User: The target is a DUF6673 family protein from Faecalitalea cylindroides.

Target sequence: MKTKINGKNISFNMYDMKDAKKYEDALKVLSEEEQAIQSSVAKMEDEEISMFVFLEKQINMIKKFFISTTGVDVIGDCTDLLAAREMYDQLLKAIKSDQKKIAPFSTKRIH

Starting nanobody binder, numbered sequentially along the chain: QVQLQESGGGLVQPGGSLRLSCAASGTGSSLLSVGWYRQAPGKERELVASIFLLGTIKYAESVEGRFTISRDNVKNTLYLQMNSLKPEDTAMYYCRDYYSNSWGQGTQVTVSS

This is the structural model for those sequences.
């Protein structure tokens, strides 16, 4: 798949074992990081959370995901969490759309 | 300012089910990073389930496999589907928006024979 997100060219091939592994590993790390941020928020006893730290951690989490999957720092200088989330959604949509183009038909058609 | 309103609580027998809802309104009322909490009489408020910005979900160990958190960003509503309810699940249930640190007023769930 080839697409452009935040003005940056991205190529990713879900049918390449190297790229598929990068994606699977990156999703696991993303899930672990988001859960860690959640535990920090949920355990704040005074219910005061530094908004800057909360936003920074989430933007950095998304930045790491892009670098791990695509090798490109798509987030760059973005400081807007909702914009970063939109870029993340664009990547997932592009990957899912590319998977639909090549429906699995090999072994099922033989058997 | 985010305003949260829970509903769906009630009296149910052990093994029964309830679906809680939390409707959000007001400025900045997108349910992007949110959770359900509960407080039983004589106990501290505890986290039940969270769903975060990117859709990662975490449950308290005591409810995992029985409860399902979800959200509808179009309706701006957070849900908690509670199945296989036990007397130990009896509590006041609250929703919380993590960005605004806003809480709802709560909805009572009572599980009794």
């Amino acid at each position: 798949m080839k697409t452009k997100i935040n003005g940056k060219n991205i190529s990713f091939n879900m049918y390449d074992m190297k790229d598929a592994k990068k994606y699977e590993d990156a999703l696991k790390v993303l899930s672990e990081e988001e859960q860690a941020i959640q535990s920090s928020v949920a355990k704040m006893e005074d219910e005061e959370i530094s908004m800057f730290v909360f936003l920074e951690k989430q933007i950095n989490m998304i930045k790491k995901f892009f670098i791990s999957t695509t090798g490109v720092d798509v987030i760059g200088d973005c400081t807007d969490l909702l914009a970063a989330r939109e870029m993340y959604d664009q990547l997932l949509k592009a990957i899912k759309s590319d998977q639909k183009k090549i429906a699995p038909f090999s072994t099922k058609r033989i058997h | 300012q985010v305003q949260l309103q829970e509903s769906g609580g009630g009296l149910v027998q052990p093994g029964g089910s309830l679906r809680l809802s939390c409707a959000a309104s007001g400025t900045g009322s997108s349910l992007l990073s949110v959770g359900w909490y509960r407080q039983a009489p004589g106990k501290e408020r505890e986290l039940v389930a969270s769903i975060f910005l990117l859709g990662t979900i975490k449950y308290a160990e005591s409810v995992e496999g029985r409860f399902t958190i979800s959200r509808d960003n179009v309706k701006n509503t957070l849900y908690l589907q509670m199945n296989s309810l036990k007397p130990e699940d009896t509590a006041m249930y609250y929703c919380r928006d993590y960005y605004s640190n806003s809480w709802g007023q709560g909805t009572q769930v009572t599980v009794s024979s």

All structures and outcomes here come from computation, not from experiments.

The first candidate is Y98→K in the binder's CDR3, where the tyrosine rests against target V41. What happens?

Reply: Computed binding goes down, and the binder has no reliable placement on the target. A charged lysine is probably a poor substitute for an aromatic ring beside a nonpolar valine.

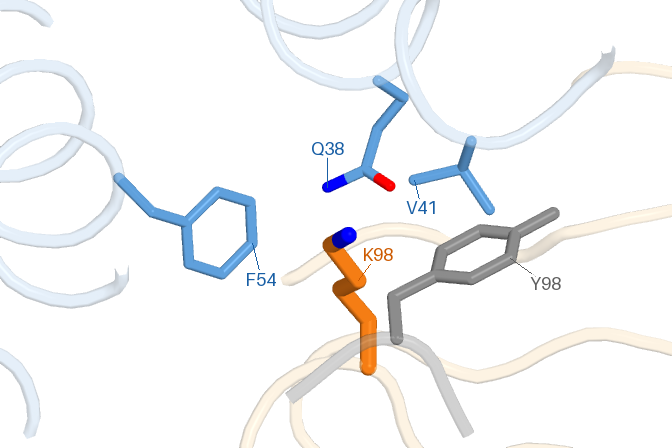
Y98→K near target Q38, V41 and F54, with the old side chain gray, the new one orange and target residues blue. Throughout, dashed lines are the polar contacts of just the one model drawn; the text follows the consensus of the predictions, so the two can differ.

User: What about L53→G/Y98→P? In CDR2, L53 packs against target L81 and R85, and its backbone hydrogen-bonds to E34 and R85. Y98 again starts on V41.

Reply: Computed binding goes down sharply, with no dependable pose. Glycine removes a packing side chain, while proline removes the aromatic ring and constrains the backbone. Either could be responsible.

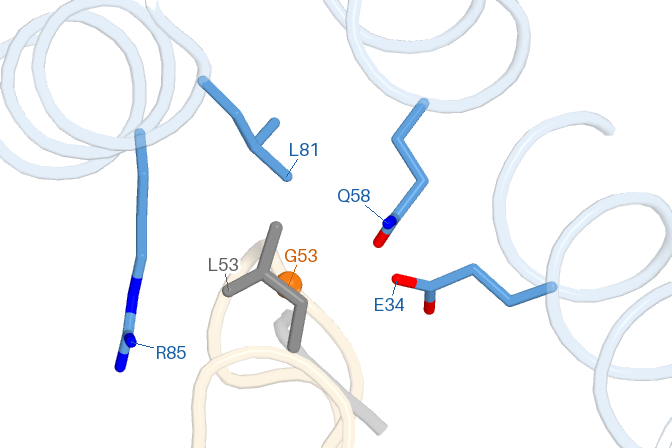
L53→G, shown with target E34, Q58, L81 and R85.

User: In CDR1, S33 only grazes target F54. How does S33→N fare?

Reply: Computed binding goes up, making this the running best. N33 packs against F54 and hydrogen-bonds to target Q58, probably because its amide reaches farther than serine's hydroxyl. Binder F52 also gains packing with target V41 and F54, and binder T56 adds a backbone hydrogen bond to Q38.

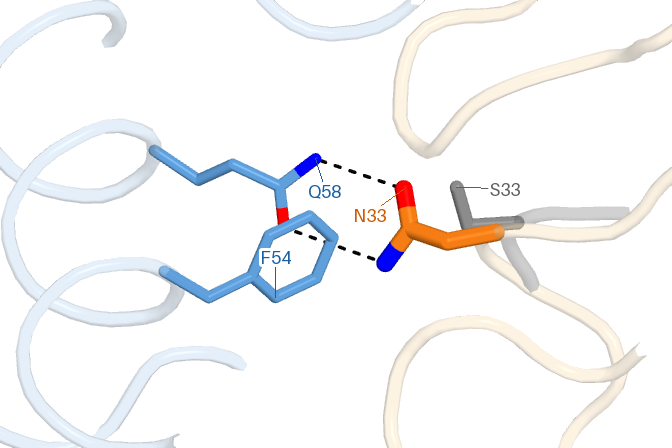
S33→N beside target F54 and Q58.

User: Building on that, what does I57→L/Y98→A do? I57 in CDR2 hardly meets target Q38, and Y98 lies against V41.

Reply: There is a large drop in computed binding, and the arrangement of the complex becomes uncertain. Alanine may be too small to cover V41, though the change at 57 could also contribute.

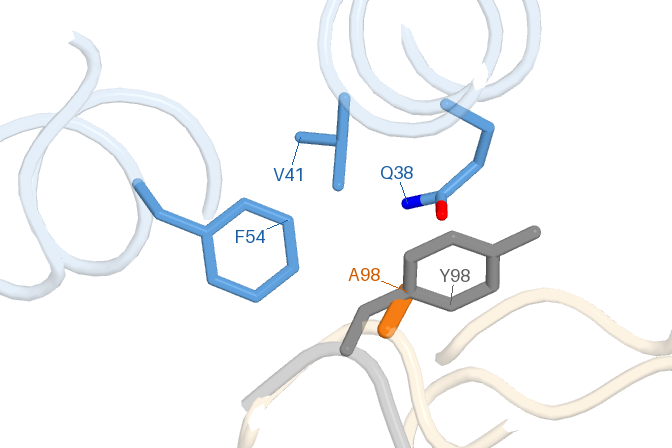
Y98→A with target Q38, V41 and F54.

User: Next is N33→D/S50→K. N33 contacts target F54 and Q58, and S50 in CDR2 hydrogen-bonds to target Q38 through both backbone and side chain.

Reply: Computed binding goes down steeply, and no trustworthy pose emerges. Both substitutions put a charge where a neutral group makes hydrogen bonds, and lysine adds considerable length. Either change could disturb the fit.

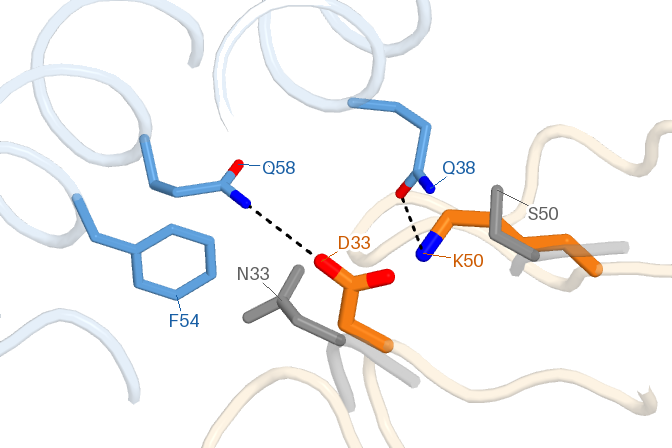
N33→D/S50→K near target Q38, F54 and Q58.

User: And K58→Q/Y99→T? In the running best, CDR2's K58 leans on target Q38, and CDR3's Y99 on target M51 and L55.

Reply: This pair sends computed binding up and is carried forward. Binder Q58 still packs against Q38 and adds hydrogen bonds to target S39 and the Q35 backbone. T99 only brushes target M51, F54 and L55. The amide's bonds may outweigh the lost ring packing, but neither substitution is tested alone.

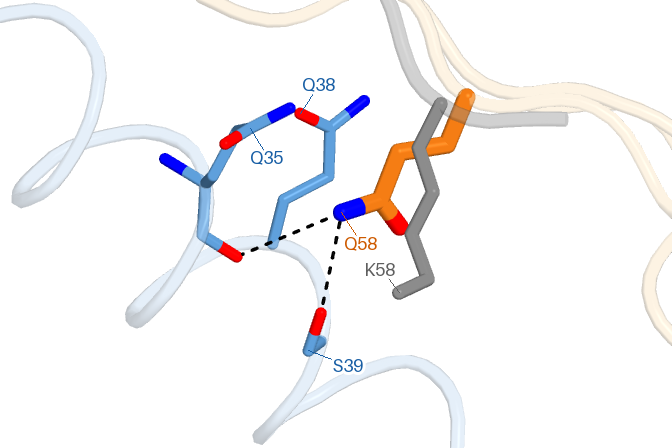
K58→Q alongside target Q35, Q38 and S39.

User: Consider N33→R/G55→S. N33 has its contacts with target F54 and Q58, while G55 in CDR2 is only just in touch with target E34.

Reply: Computed binding goes down a long way, leaving no convincing pose. Arginine may be too long for position 33, or the loop may need glycine's backbone freedom at 55.

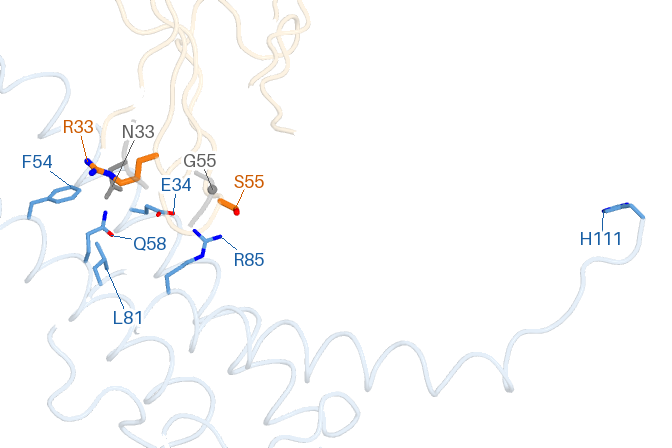
N33→R/G55→S with target residues including E34, F54 and Q58.

User: What comes of L32→V/T56→S? L32 in CDR1 touches target L82. T56 in CDR2 packs against target E34 and Q35, with backbone hydrogen bonds to E34 and Q38 and a side-chain bond to E34.

Reply: Up goes computed binding, and the pair joins the running best. V32 still reaches L82. S56 keeps both backbone bonds and the E34 packing, gives up Q35, and switches its side-chain bond to Q38. Smaller residues may settle more comfortably here, though their separate effects are unknown.

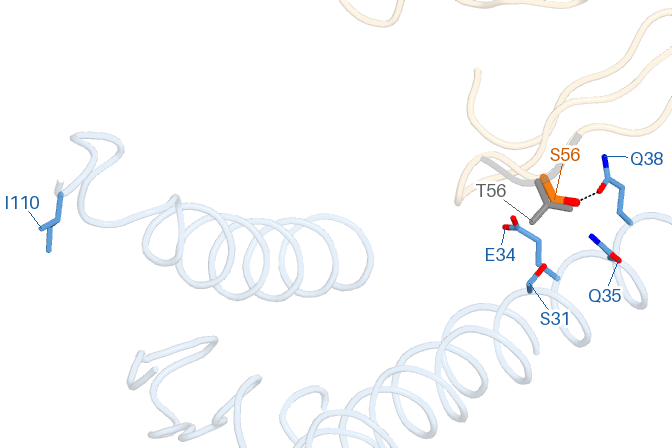
T56→S with target residues including E34, Q35 and Q38.

User: In CDR3, how about R96→K/N101→R? R96 forms a salt bridge with target D46 and a hydrogen bond to the M44 backbone. N101 rests on D46 and bonds to its backbone.

Reply: Computed binding goes up, so both substitutions stay. K96 holds the salt bridge without the M44 bond. R101 keeps the D46 contacts and also reaches target M51 and the backbone of I49, while binder Y98 loses a contact with F54. Arginine's reach and charge plausibly suit this acidic stretch, but the gain belongs to the pair.

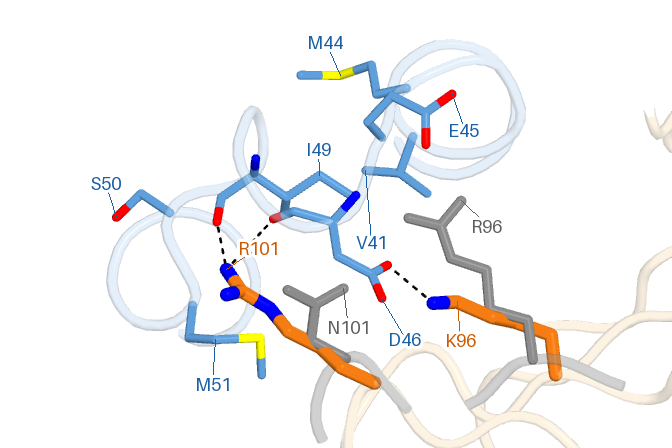
R96→K/N101→R near target M44, D46, I49 and M51.

User: What if N33→L comes alone, replacing the amide that sits against target F54 and bonds to target Q58?

Reply: Computed binding goes down heavily. L33 still touches F54 but cannot make the hydrogen bond. Binder L53 gains a backbone bond to R85, yet binder Y37, S50 and F52 lose contacts with target A42, Q38 and F54, respectively. Similar size is apparently not enough without the polar group.

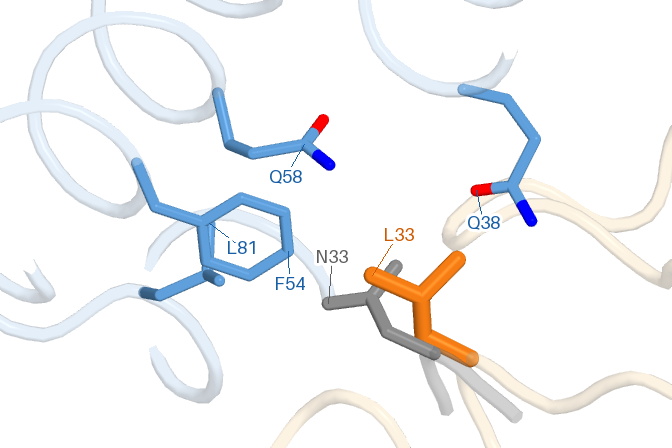
N33→L with target Q38, F54, Q58 and L81.

User: Another candidate is F52→Y/I57→F, both in CDR2. F52 nestles among target E34, I37, Q38, V41 and F54, whereas I57 skims Q38.

Reply: The fall in computed binding is large. Y52 retains only Q38, and F57 finds no lasting partner. Binder S56 gains a bond to E34, but binder S50 loses both of its bonds to Q38. Tyrosine's hydroxyl may not fit this largely nonpolar spot, although F57 could share the blame.

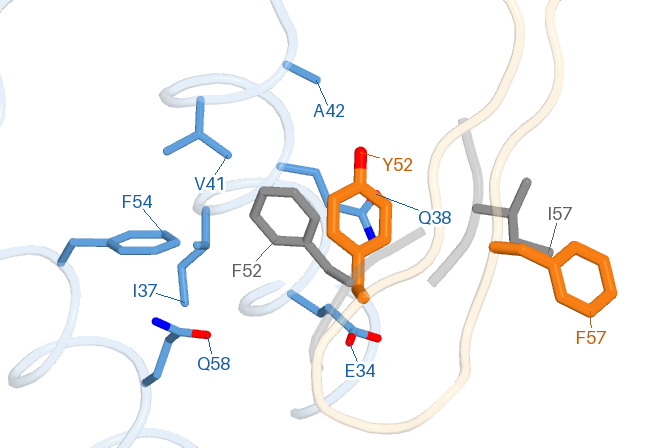
F52→Y/I57→F near target E34, I37, Q38, V41 and F54.

User: I51 in CDR2 has only a glancing contact with target Q38. What does I51→R do?

Reply: Computed binding goes down. R51 is just as marginal at Q38, and binder L53 gains a backbone bond to R85, so the contacts do not explain the decline. Isoleucine may help support the nanobody's own fold.

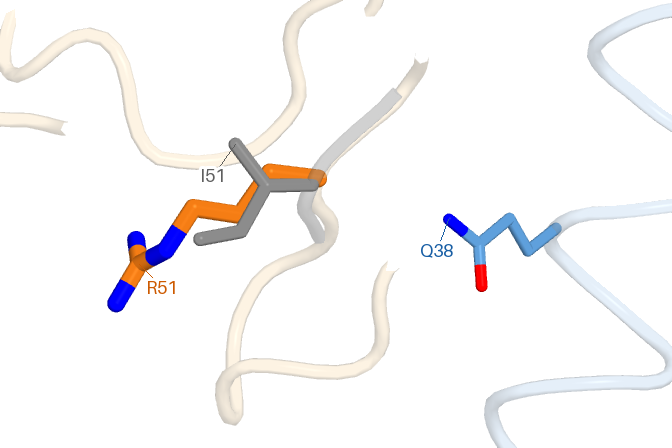
I51→R beside target Q38.

User: And I51→T/L54→F? I51 grazes target Q38. L54, also in CDR2, sits among target L30, E34, M61, I62 and Y88, with a backbone bond to E34.

Reply: Here computed binding goes down markedly. Both new residues keep the same partners, but binder K96 loses its salt bridge and R101 its hydrogen bond to target D46. Despite new framework contacts with target V41, A42 and M44, the bulkier ring or the change at 51 may shift the binder unfavorably.

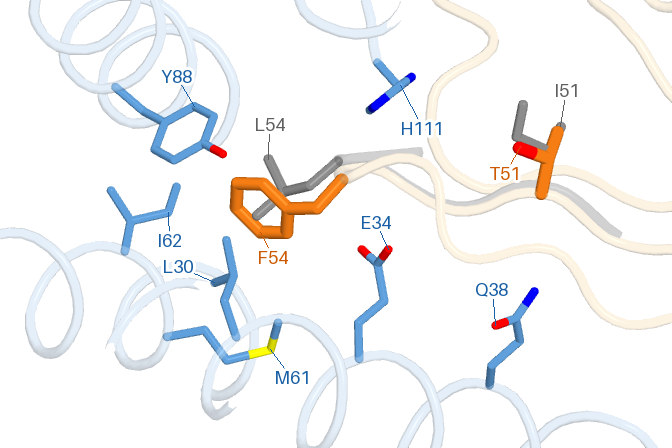
I51→T/L54→F with target residues including L30, Q38, M61, I62 and Y88.

User: How does N33→M compare, given asparagine's packing against target F54 and its bond to target Q58?

Reply: It takes computed binding down, though less drastically than leucine. M33 touches both residues without the hydrogen bond. Binder L47 gains target A42, while binder S30 and L53 lose target L82 and Q58. Flexibility may let methionine fit tolerably, but packing does not seem to replace the amide.

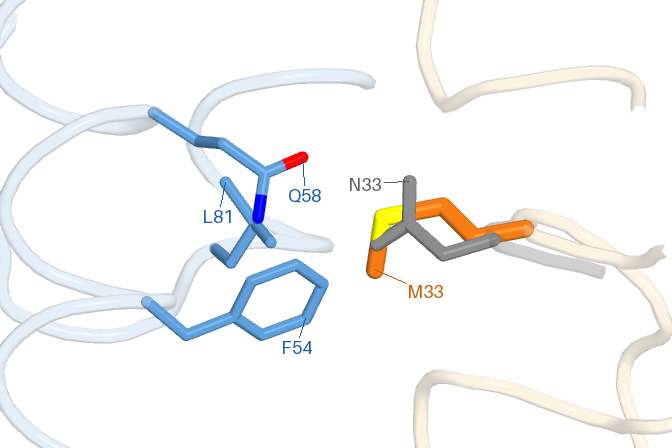
N33→M with target F54, Q58 and L81.

User: What about L54→I/Q58→I? L54 contacts target L30, E34, M61, I62 and Y88. Binder Q58 rests on Q38 and bonds to S39 and the Q35 backbone.

Reply: Computed binding goes down by a wide margin. I54 no longer reaches M61 or I62, and I58 keeps only the Q38 packing. Binder Y37 and S50 lose hydrogen bonds too, although L53 picks up target I62 and K96 pairs with E45. Isoleucine's earlier branching at 54 and lack of polarity at 58 could both matter.

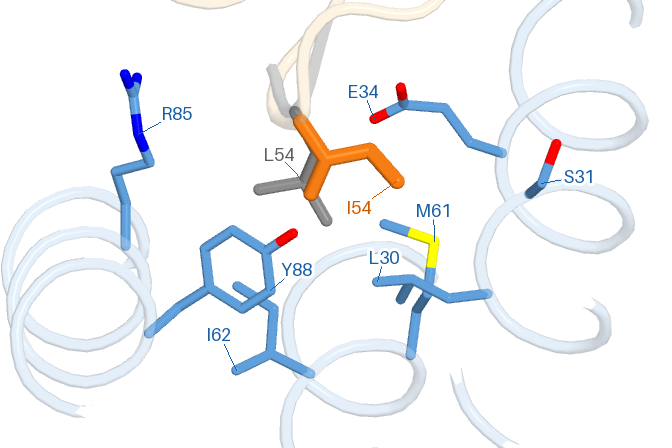
L54→I near target L30, E34, M61, I62 and Y88.

User: Take F52→Y/K96→R. F52 lies against target E34, I37, Q38, V41 and F54, and K96 pairs with target D46.

Reply: The pair drives computed binding far down. Y52 holds only E34 and Q38, while R96 turns to target E47 and the V41 backbone. Binder N33 gains contact with Q38, but S50 and S56 lose hydrogen bonds. Both candidates containing Y52 lose its nonpolar partners, which casts suspicion on the hydroxyl without isolating it.

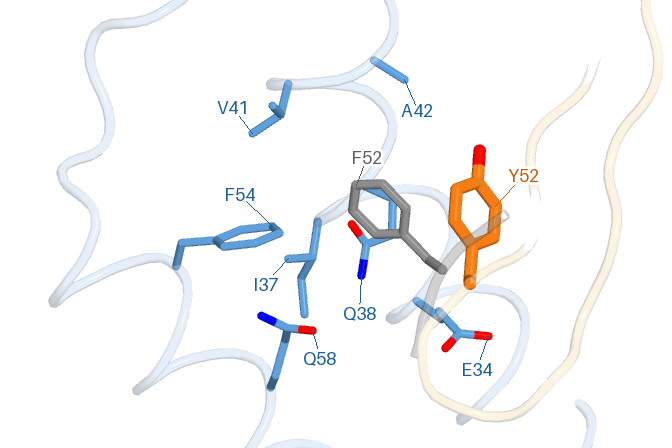
F52→Y with target E34, I37, Q38, V41 and F54.

User: What happens with S30→L/G55→P? S30 in CDR1 touches target L82, and the G55 backbone now hydrogen-bonds to target E34.

Reply: Computed binding goes down. Binder L30 still meets L82, but P55, lacking a backbone NH, scarcely contacts E34. Binder V32, L54 and R101 lose some packing, while Y98 and T99 gain some. The missing backbone bond is a plausible cause, though leucine may contribute.

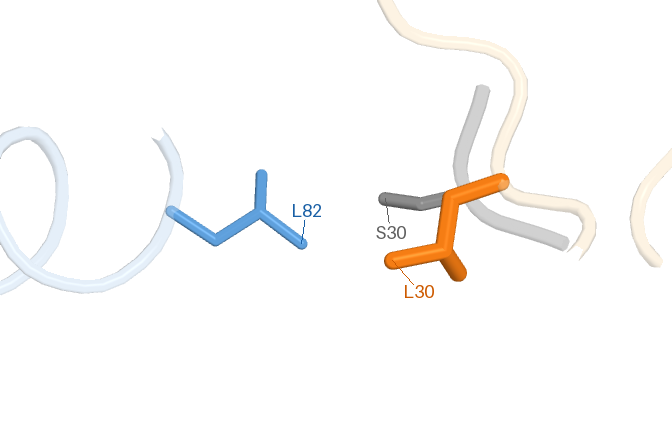
S30→L beside target L82.

User: In CDR1, how does V32→I/N33→R fare? V32 contacts target L82, and N33 contacts target F54 and Q58.

Reply: Computed binding goes down severely, and the pose cannot be trusted. Both candidates containing R33 behave this way, suggesting that a long, charged residue fits badly there, though each carries a second substitution.

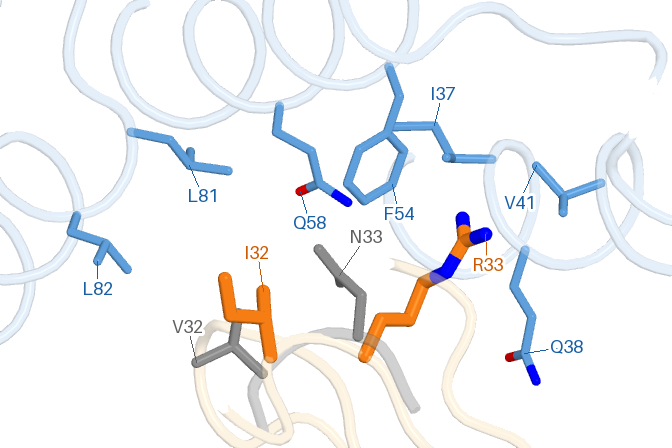
V32→I/N33→R with target residues including F54, Q58 and L82.

User: And N33→Y alone, again replacing the contact with target F54 and the bond to target Q58?

Reply: Computed binding goes down substantially. Y33 keeps a hydrogen bond to Q58 and packs against target I37, V41, F54 and Q58. However, binder F52 loses V41, and binder Y37 and S50 each lose a hydrogen bond. The ring probably crowds its neighbors, so position 33 seems to need compactness as well as polarity.

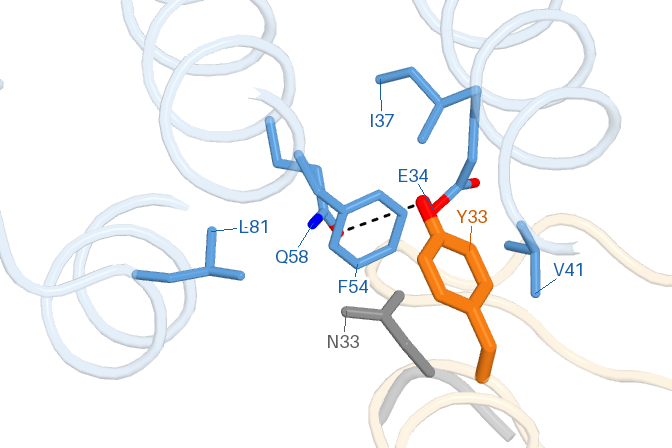
N33→Y with target residues including I37, V41, F54 and Q58.

User: Which design is best overall?

Reply: It is the one carrying L32→V/S33→N/T56→S/K58→Q/R96→K/Y99→T/N101→R. Its computed binding is far above that of the starting nanobody, and its interface is predicted with confidence.

Its sequence is: QVQLQESGGGLVQPGGSLRLSCAASGTGSSLVNVGWYRQAPGKERELVASIFLLGSIQYAESVEGRFTISRDNVKNTLYLQMNSLKPEDTAMYYCKDYTSRSWGQGTQVTVSS

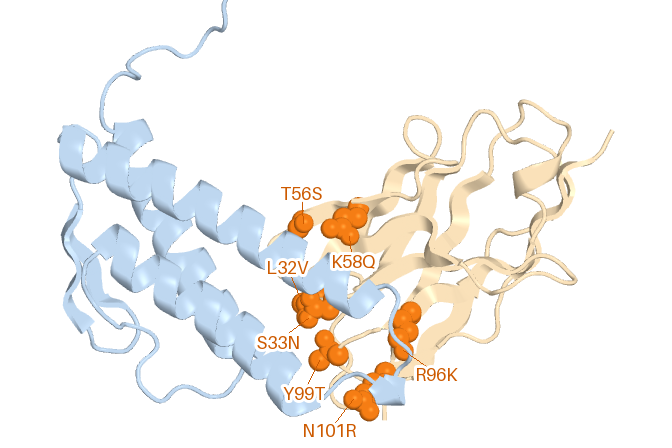
The whole final complex, with the target pale blue, the binder pale orange and side chains that differ from the start as orange spheres.

User: What does this target want from a binder?

Reply: The predictions favor nonpolar side chains of the proper shape against the target's helices, chiefly from CDR2. Binder F52 covers target I37, V41 and F54, L53 meets L81 and R85, and L54 fits among L30, M61, I62 and Y88. Outside that loop, binder V32 touches target L82 and Y98 covers V41.

Around that packing, they favor compact, neutral hydrogen-bonding groups. Binder N33, the best-supported single choice, pairs with target Q58. Binder S50 and S56 engage target Q38, binder Q58 reaches Q35 and S39, and the backbone from 53 to 56 holds E34. At the target's loop around D46, the favored pair is positively charged, with K96 making a salt bridge and R101 bonding to the backbone.

The predictions argue against leucine, methionine or tyrosine at binder position 33, arginine at 51 and lysine at 98. Evidence from paired substitutions also discourages, less firmly, a charge at 33 or 50, tyrosine at 52, and replacing L53, L54 or G55. Extra contacts from one residue seem worth little when they cost its neighbors theirs.